Target, a helix-turn-helix transcriptional regulator from Eubacteriales: MDKMKVTAFVLQRISELRLQKGVSEKQMSREIGRSASYLSAMINNKSLPSLATLIEICDYLEVTLEEFFSADYENPVRVNRLVAQARRLTDEELDMLTHLAEHMNRLKEE

Starting antibody Fv (heavy H: and light L:, each numbered sequentially; unprefixed residues are the target's): VH: EVQLLESGGGLVQPGGSLRLTCATSGFTISKYAMSWVRQAPGKGLEWVSSYSRLGSRTYYADSVKGRFTISRDNSKSTLSLHMNSLRAEDSALYFCAKENWRTSPFLLSVSWGQGTLVTVSS VL: DIQMTQSPSTLSASVGDRVTITCRASQSIEEILAWYQQKPGKAPKLLIYTASNLASGVPSRFSGSGSGTEFTLTISSLQPDDFATYYCQHRNNHKLTFGQGTKVEIK

Predicted complex (target, then binder):
């Protein structure tokens, strides 16, 4: 596990989600109950927040921990719907679905 | 594709009530913040109300606080605006809007419906 | 509260003209600003997001710039389809703020 890569990912995700929420670093710092410089100091010092702090941040940013760490999906709504249906399938049905998805991905090659 | 279809507008007397509904498709409504924005004839865009992404907060413009209530029905994929104690100045085209989130990095915008007209006159 | 002031309110121009519209915020909003085009009876159409990024399907003659408190929308060579009203929009924690609009008319 590379601490520098994990820290960079976490701080970038916080900044992206903050920007999507449309709040400044100072506003977010105050609204999560910290000093106005809290987020800027974390980013400048390349500090990884504790899990407890990250949970507070995720609650503020209106994301679950799963969504925070998920790879960016181009269609997250449809992917989540597919996953919900797949949970009800047998192992054989899941194998068929996986094989179909693999075929469709190969067909996208030029 | 994202689709937003407003309905429930009409002619109503001052002091009356209306319920606007926005039918949505092409996204999971419970995963996105939603808003109502209105435009009086010949006037600019005015934000009315918002419903947060996870449903923990609702927001209202000062001009509608206490009279309007925003709500969301996840099972029907609809956003609603209950409007009470309507005034002439509430007459406008009412748009439903969806906040764009995580599908485009740094996208600080909304997707719009076509609007439903509310006319308040005696 | 943050207020957005657009200038000019109305602009007369000819096809081929370079058009510039300004939006000023009452406090710094970083790059948290979008530009929309609206034609009568239609929903607004996104042109620019995050101050300077061109939305998908929008002609390259549109551009945005600025950060902090002052932002511009530029149309490099005005086309007949560009006569419309333009709005800047800021979003703060699901609260939307719009400029008052700039109507671009045929000279």
């Amino acid at each position: 596990m590379d601490k520098m890569k994990v820290t960079a990912f976490v701080l970038q995700r916080i900044s992206e989600l903050r920007l999507q929420k449309g709040v400044s670093e100072k506003q977010m710092s105050r609204e999560i109950g910290r000093s106005a410089s809290y987020l800027s100091a974390m980013i400048n010092n390349k500090s990884l927040p504790s899990l407890a702090t990250l949970i507070e941040i995720c609650d503020y940013l209106e994301v679950t921990l799963e969504e925070f760490f998920s790879a960016d999906y181009e269609n997250p709504v449809r992917v989540n719907r597919l996953v919900a249906q797949a949970r009800r399938l047998t192992d054989e049905e899941l194998d068929m679905l996986t094989h179909l998805a693999e075929h469709m991905n190969r067909l996208k090659e030029e | 594709e994202v689709q937003l279809l407003e309905s429930g507008g009409g002619l109503v007397q001052p002091g009356g009530s209306l319920r606007l509904t926005c039918a949505t498709s092409g996204f999971t409504i419970s995963k996105y913040a939603m808003s109502w924005v209105r435009q009086a004839p010949g006037k600019g865009l005015e934000w009315v109300s918002s419903y947060s992404r996870l449903g923990s907060r609702t927001y209202y413009a000062d001009s509608v606080k206490g009279r309007f209530t925003i709500s969301r029905d996840n099972s029907k994929s609809t956003l609603s605006l209950h409007m009470n104690s309507l005034r002439a100045e509430d007459s406008a085209l009412y748009f439903c809007a969806k906040e764009n989130w995580r599908t485009s990095p740094f996208l600080l915008s909304v997707s719009w419906g076509q609007g439903t007209l509310v006319t308040v006159s005696s | 509260d943050i207020q957005m002031t657009q200038s000019p309110s109305t602009l007369s121009a000819s096809v081929g003209d370079r058009v510039t519209i300004t939006c000023r915020a009452s406090q710094s909003i970083e790059e948290i600003l979008a530009w929309y085009q609206q034609k009568p009876g239609k929903a607004p159409k996104l042109l620019i997001y995050t101050a300077s990024n061109l939305a998908s399907g929008v002609p390259s003659r549109f551009s945005g710039s600025g950060s902090g408190t002052e932002f511009t929308l530029t149309i490099s060579s005005l086309q007949p389809d560009d006569f419309a009203t333009y709005y800047c929009q800021h979003r703060n924690n699901h609260k939307l703020t719009f400029g008052q609009g700039t109507k671009v008319e045929i000279k």

All structures and effects here come from computational prediction, not measurement.

## Trial 1

The H:Phe106Leu/L:Asn92Arg mutations are predicted to compromise affinity. In the baseline, the best design so far, H:Phe106 rests against helical Glu16 and Leu19, and L:Asn92 hydrogen-bonds to Gln27. The variant cannot be placed reliably, but leucine's smaller surface or arginine's extra length could disturb these contacts.

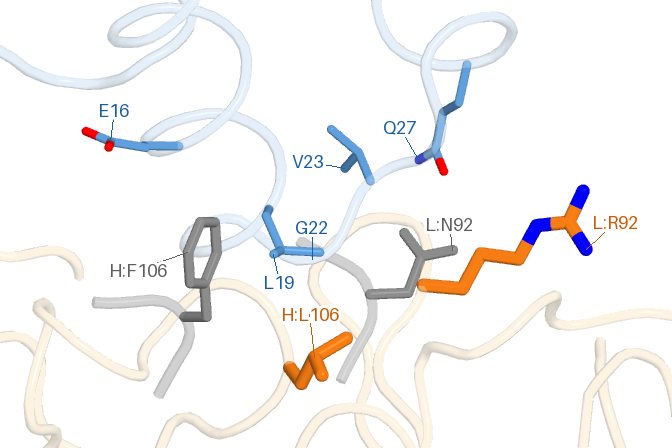
H:Phe106Leu/L:Asn92Arg overlaid on the baseline pose near Glu16, Leu19 and Gln27, with old side chains gray, new ones orange and target residues blue. These views use one predicted model apiece and draw its polar contacts as dashes; a bond that most other predictions lack is treated as absent in the text.

## Trial 2

As a variant of the baseline, H:Leu108Thr/L:Ile32Trp is a weaker predicted binder. H:Leu108 lies against Leu19 and Gln20, and L:Ile32 against Leu19 and Gly22. Tryptophan may be too bulky for this helix end, though the variant's pose is uncertain.

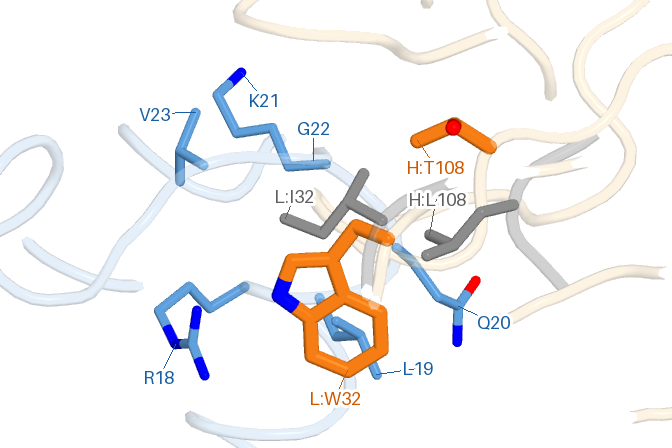
H:Leu108Thr/L:Ile32Trp overlaid on the baseline pose near Leu19, Gln20 and Gly22.

## Trial 3

For H:Ser52Lys/H:Arg102Asn, predicted affinity declines. H:Ser52 only grazes Glu62, while H:Arg102 bonds to Gln20 through its backbone. Lysine might seem suited to a nearby glutamate, but no dependable pose emerges to support that pairing.

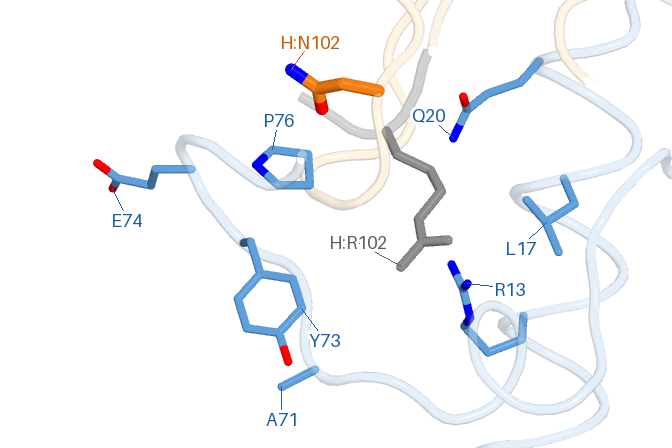
H:Arg102Asn overlaid on the baseline pose near Gln20, Tyr73 and Glu74.

## Trial 4

H:Arg53Leu/H:Arg102Asn is computed to be unfavorable for binding. H:Arg53, in CDR-H2, hydrogen-bonds with Glu62 and forms a salt bridge with Glu67. The new pose is unresolved, but leucine has no charge to offer this acidic patch.

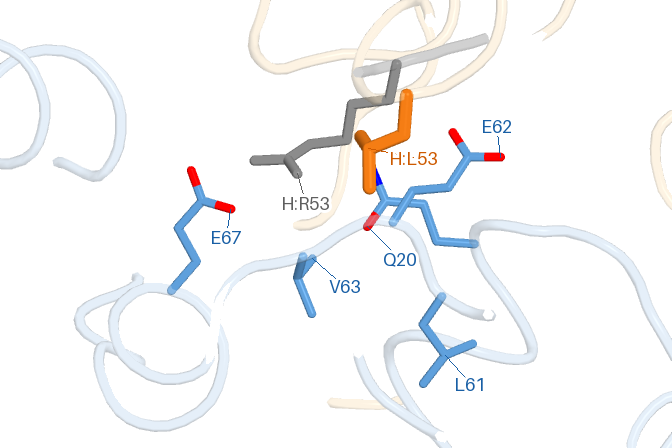
H:Arg53Leu near Glu62, Val63 and Glu67.

## Trial 5

What H:Arg102Asn/L:Asn93Leu produces is weaker predicted binding, again without a trustworthy pose. L:Asn93 hydrogen-bonds with Lys21 and touches Val23, and leucine lacks its polar amide. H:Arg102Asn is common to this and the previous two trials, so it may contribute to each loss.

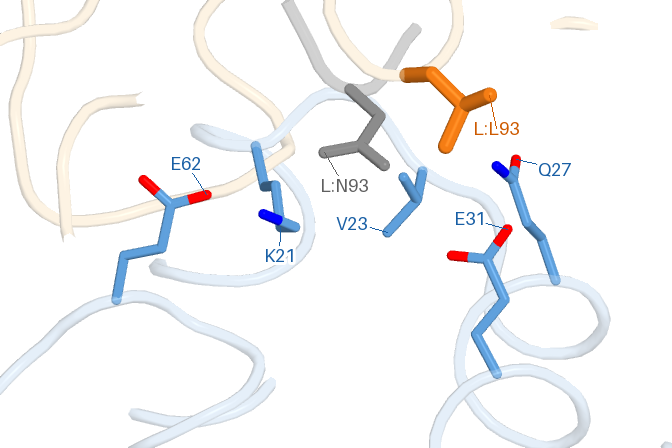
L:Asn93Leu overlaid on the baseline pose near Lys21 and Val23.

## Trial 6

The H:Thr103Leu/H:Leu107Glu mutations greatly boost predicted affinity. Neither original CDR-H3 residue makes steady contact. In a shifted pose, H:Leu103 nestles against Arg13, Leu17 and Tyr73, and its backbone bonds to Asp72, while H:Glu107 has no lasting contact. Burying leucine against this largely greasy surface plausibly helps, although the mutations are not separated. Both enter the baseline.

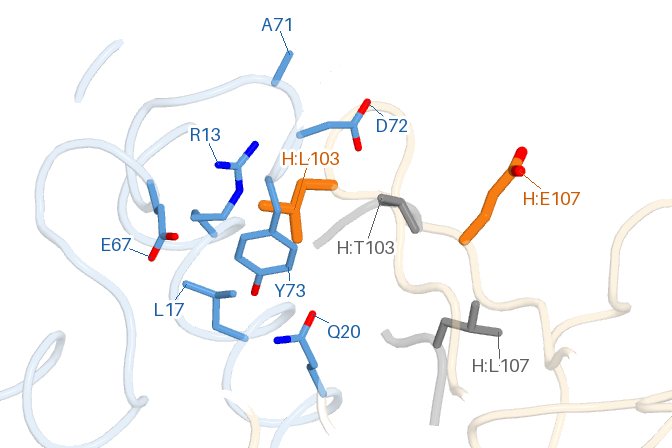
H:Thr103Leu/H:Leu107Glu near Arg13, Leu17 and Tyr73, with the old binder overlaid on the new pose.

## Trial 7

Relative to the new baseline, H:Leu54Tyr/H:Trp101Arg is a much weaker predicted binder. H:Leu54 leans on Glu62, and H:Trp101 covers Leu19 and Gln20. No reliable pose results, but replacing a broad aromatic ring with a flexible, charged chain probably sacrifices packing.

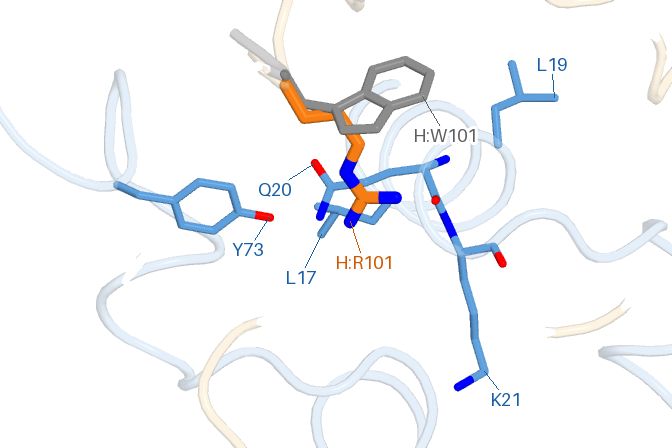
H:Trp101Arg overlaid on the baseline pose near Leu19 and Gln20.

## Trial 8

For H:Ser104Thr/L:Asn93Tyr, predicted affinity falls. H:Thr104 stays against Ala71 and adds a hydrogen bond to Arg13. L:Tyr93 reaches Val23 and Tyr60 but gives up asparagine's side-chain bond to Lys21. Meanwhile, H:Trp101 and H:Phe106 lose Leu19, so the new contacts may come at the expense of more useful ones.

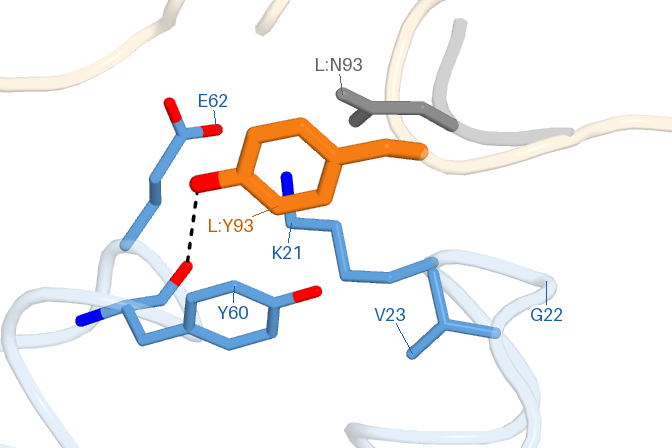
L:Asn93Tyr near Lys21, Val23 and Tyr60.

## Trial 9

H:Leu103Thr/L:Arg91Leu is computed to be strongly unfavorable. The pair removes the leucine lying against Arg13, Leu17 and Tyr73, and the arginine bonding to the backbone of Leu19 and Gln20. Arginine suits the exposed carbonyls at a helix end, which a leucine side chain cannot satisfy. With the pose undetermined, either change could be responsible.

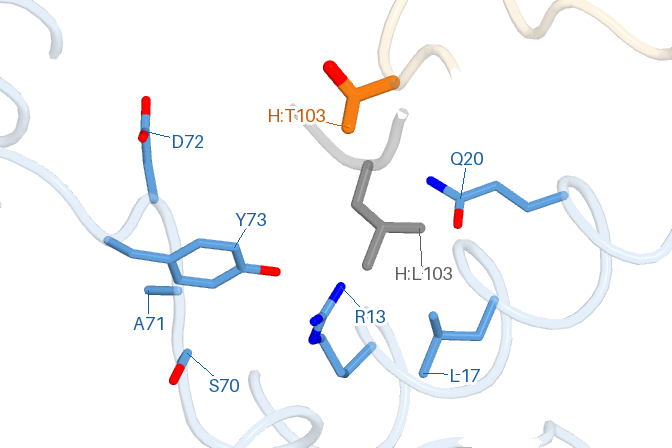
H:Leu103Thr near Arg13, Leu17 and Tyr73.

## Trial 10

What H:Leu103Thr/L:Glu31Lys produces is far weaker predicted binding. The pose shifts, and H:Thr103 has just a backbone bond to Arg13 in place of leucine's packing. L:Lys31 loses glutamate's salt bridge with Arg18 and its contact with Leu19. Either loss could matter.

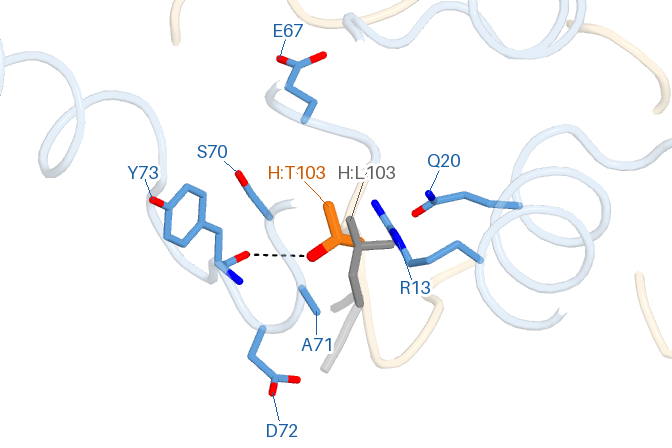
H:Leu103Thr near Arg13, Asp72 and Tyr73.

## Trial 11

The H:Leu54Tyr/H:Leu103Gln mutations severely compromise predicted affinity. H:Tyr54 touches Glu62 much as leucine does, but H:Gln103 leaves Arg13, Leu17 and Tyr73 to bond with Ala71's backbone. A polar side chain seems a poor substitute for leucine here, though tyrosine may share the cost.

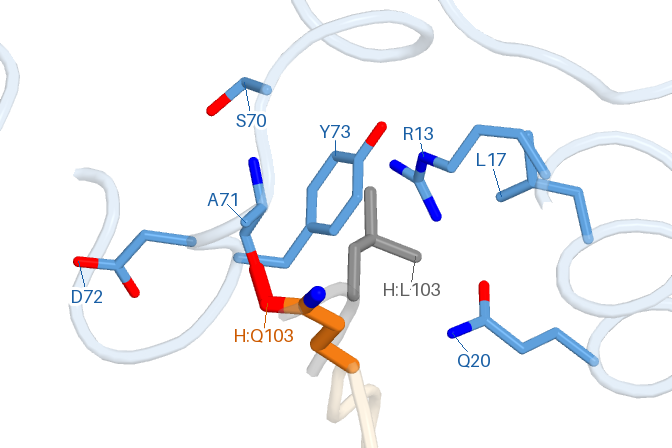
H:Leu103Gln near Leu17, Ala71 and Tyr73.

## Trial 12

As a variant of the baseline, H:Leu108Asn/L:Glu31Lys is a stronger predicted binder, and both mutations are kept. Neither new residue holds steady contact, and L:Glu31's salt bridge with Arg18 disappears, so local contacts do not explain the gain. The pose shifts, bringing H:Trp101 onto Leu17 and letting H:Asn100's backbone bond to Gln20. That L:Glu31Lys is tolerated here points to H:Leu103Thr as the likelier problem in trial 10.

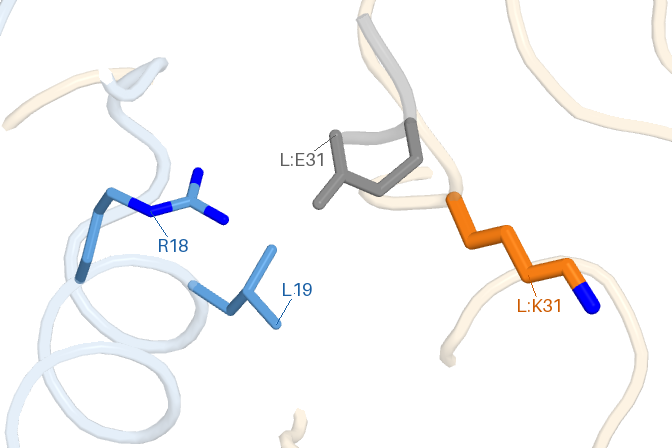
L:Glu31Lys near Arg18 and Leu19.

## Trial 13

For H:Arg102Pro/H:Leu103Ile, predicted affinity drops sharply. H:Arg102's backbone bond to Gln20 and salt bridge with Glu74 vanish, as does H:Leu103's packing along Arg13, Glu16 and Leu17. The pose moves, and H:Trp101 leaves Leu17 and Tyr73. Rigid proline beside beta-branched isoleucine may distort the loop.

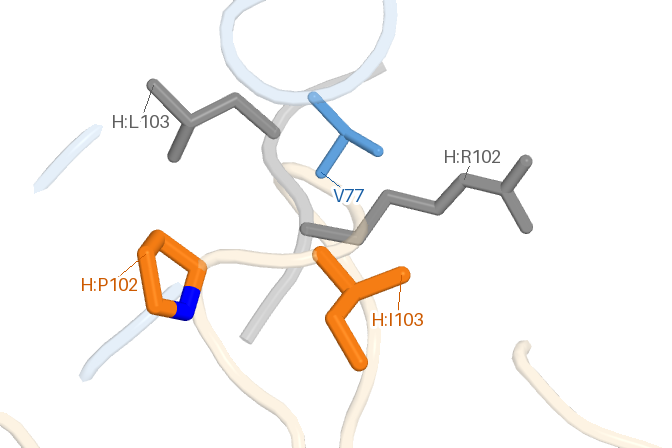
H:Arg102Pro/H:Leu103Ile with Val77, the old binder overlaid on the new pose.

## Trial 14

H:Arg102Asn/H:Glu107Tyr is computed to be highly unfavorable. H:Asn102 keeps the backbone bond to Gln20 but cannot form a salt bridge with Glu74. H:Glu107's backbone also bonds to Gln20 in this baseline, whereas tyrosine merely brushes it. H:Asn100 loses its bond to Gln20 too, suggesting a loosened grip on that residue.

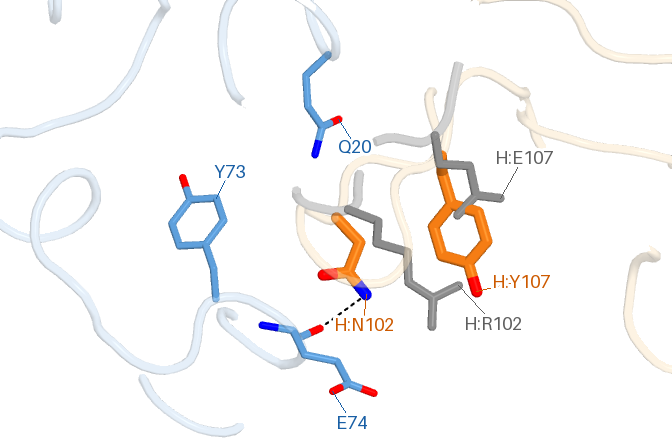
H:Arg102Asn/H:Glu107Tyr near Gln20, Tyr73 and Glu74.

## Trial 15

What H:Arg53Gln/H:Phe106Trp produces is much weaker predicted binding. Glutamine can hydrogen-bond but cannot replace arginine's salt bridge with Glu67, and tryptophan may crowd the spot where H:Phe106 meets Leu19. Both explanations are tentative, since the variant has no convincing pose.

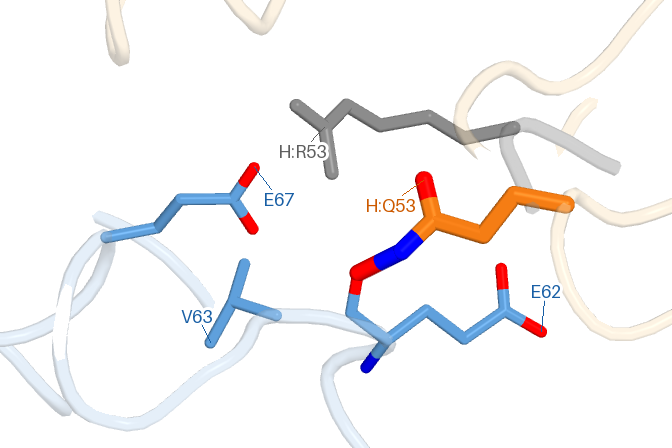
H:Arg53Gln near Glu62, Val63 and Glu67.

## Trial 16

The H:Ser52Ala/L:Ile32Leu mutations heavily compromise predicted affinity. Alanine removes a hydroxyl at the edge of Glu62, and leucine reshapes the side chain facing Leu19 and Gly22. The variant cannot be positioned with confidence, and these modest contacts do not explain so large a loss.

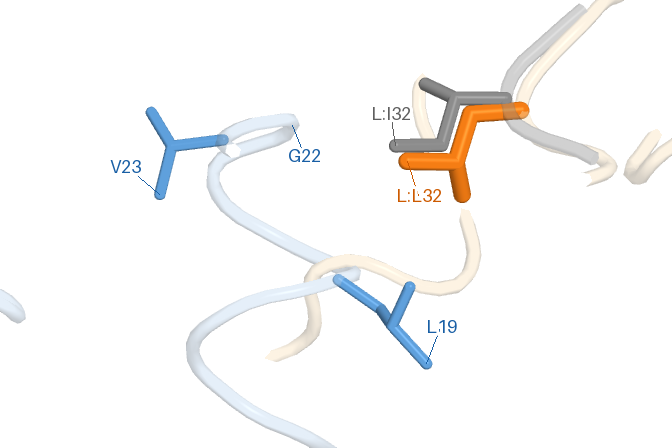
L:Ile32Leu overlaid on the baseline pose near Leu19 and Gly22.

## Trial 17

As a variant of the baseline, H:Arg53Lys/H:Phe106Leu is a far weaker predicted binder, with an unsettled pose. Lysine keeps the charge but lacks the guanidinium group that may let arginine span Glu62 and Glu67. Leucine also removes the aromatic ring against Leu19, so neither change can be singled out.

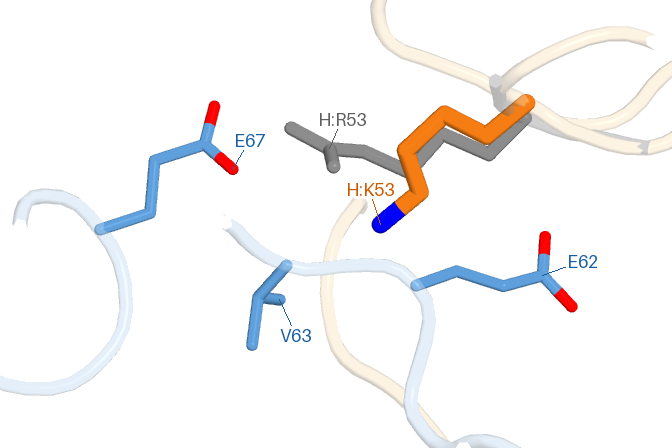
H:Arg53Lys overlaid on the baseline pose near Glu62 and Glu67.

## Trial 18

For H:Gly55Lys/L:Ile32His, predicted affinity improves. Where glycine has no steady contact, H:Lys55 forms a salt bridge with Asp59, which H:Arg57 now joins. L:His32 gives up isoleucine's contact with Leu19 but stays against Gly22 and hydrogen-bonds to Gln20's backbone. H:Ser52 gains a bond to Glu62, while L:His94 and H:Arg53's backbone lose theirs. Both new side chains suit their surroundings, so either may drive the gain, and both are kept.

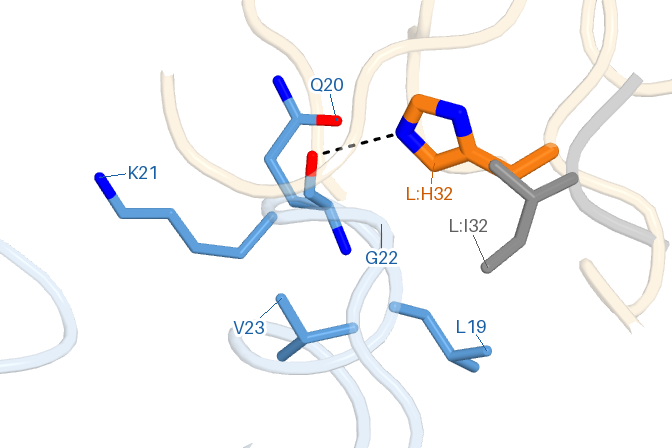
L:Ile32His near Leu19, Gln20 and Gly22.

## What the target favors

The best design carries H:Gly55Lys/H:Thr103Leu/H:Leu107Glu/H:Leu108Asn/L:Glu31Lys/L:Ile32His. It has a confidently modelled interface and far better predicted binding than the start.

Final sequence: VH: EVQLLESGGGLVQPGGSLRLTCATSGFTISKYAMSWVRQAPGKGLEWVSSYSRLKSRTYYADSVKGRFTISRDNSKSTLSLHMNSLRAEDSALYFCAKENWRLSPFENSVSWGQGTLVTVSS VL: DIQMTQSPSTLSASVGDRVTITCRASQSIEKHLAWYQQKPGKAPKLLIYTASNLASGVPSRFSGSGSGTEFTLTISSLQPDDFATYYCQHRNNHKLTFGQGTKVEIK

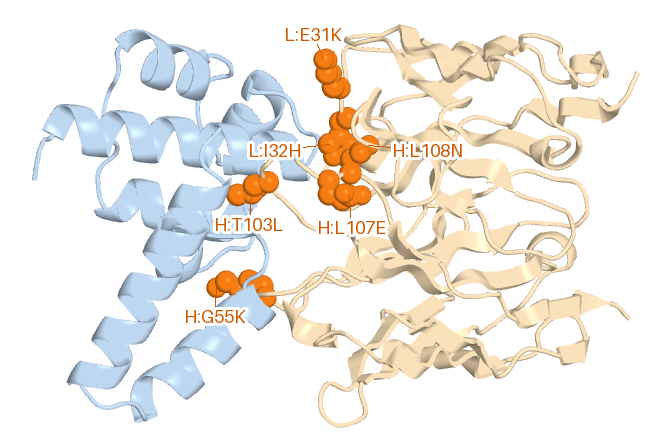
The final complex, with the target pale blue, the binder pale orange and side chains that differ from the start as orange spheres.

The predictions favor hydrophobic CDR-H3 side chains along the target helix from Arg13 to Gln20 and against Tyr73: leucine at H:103, flanked by aromatic H:Trp101 and H:Phe106. Gln20 is a hub, bonded by the backbones of H:Asn100 and H:Glu107.

At the helix end and the following loop, they favor hydrogen-bond donors. L:His32, L:His90, L:Arg91, L:Asn92 and L:Asn93 engage the backbone from Gln20 to Gly22, while L:Glu30 pairs with Arg18. The acidic patch suits positive charge from CDR-H2, with H:Arg53 at Glu62 and Glu67, and H:Lys55 and H:Arg57 at Asp59.

Because mutations come in pairs, individual preferences remain inferences. Still, the predictions consistently disfavor variants that replace H:Arg53, H:Arg102, H:Leu103, H:Phe106 or L:Asn93, even with similar side chains. Both direct gains in new territory, at H:103 and H:55, begin from positions without steady contact, so the predictions favor extending the interface from such positions while preserving its established anchors.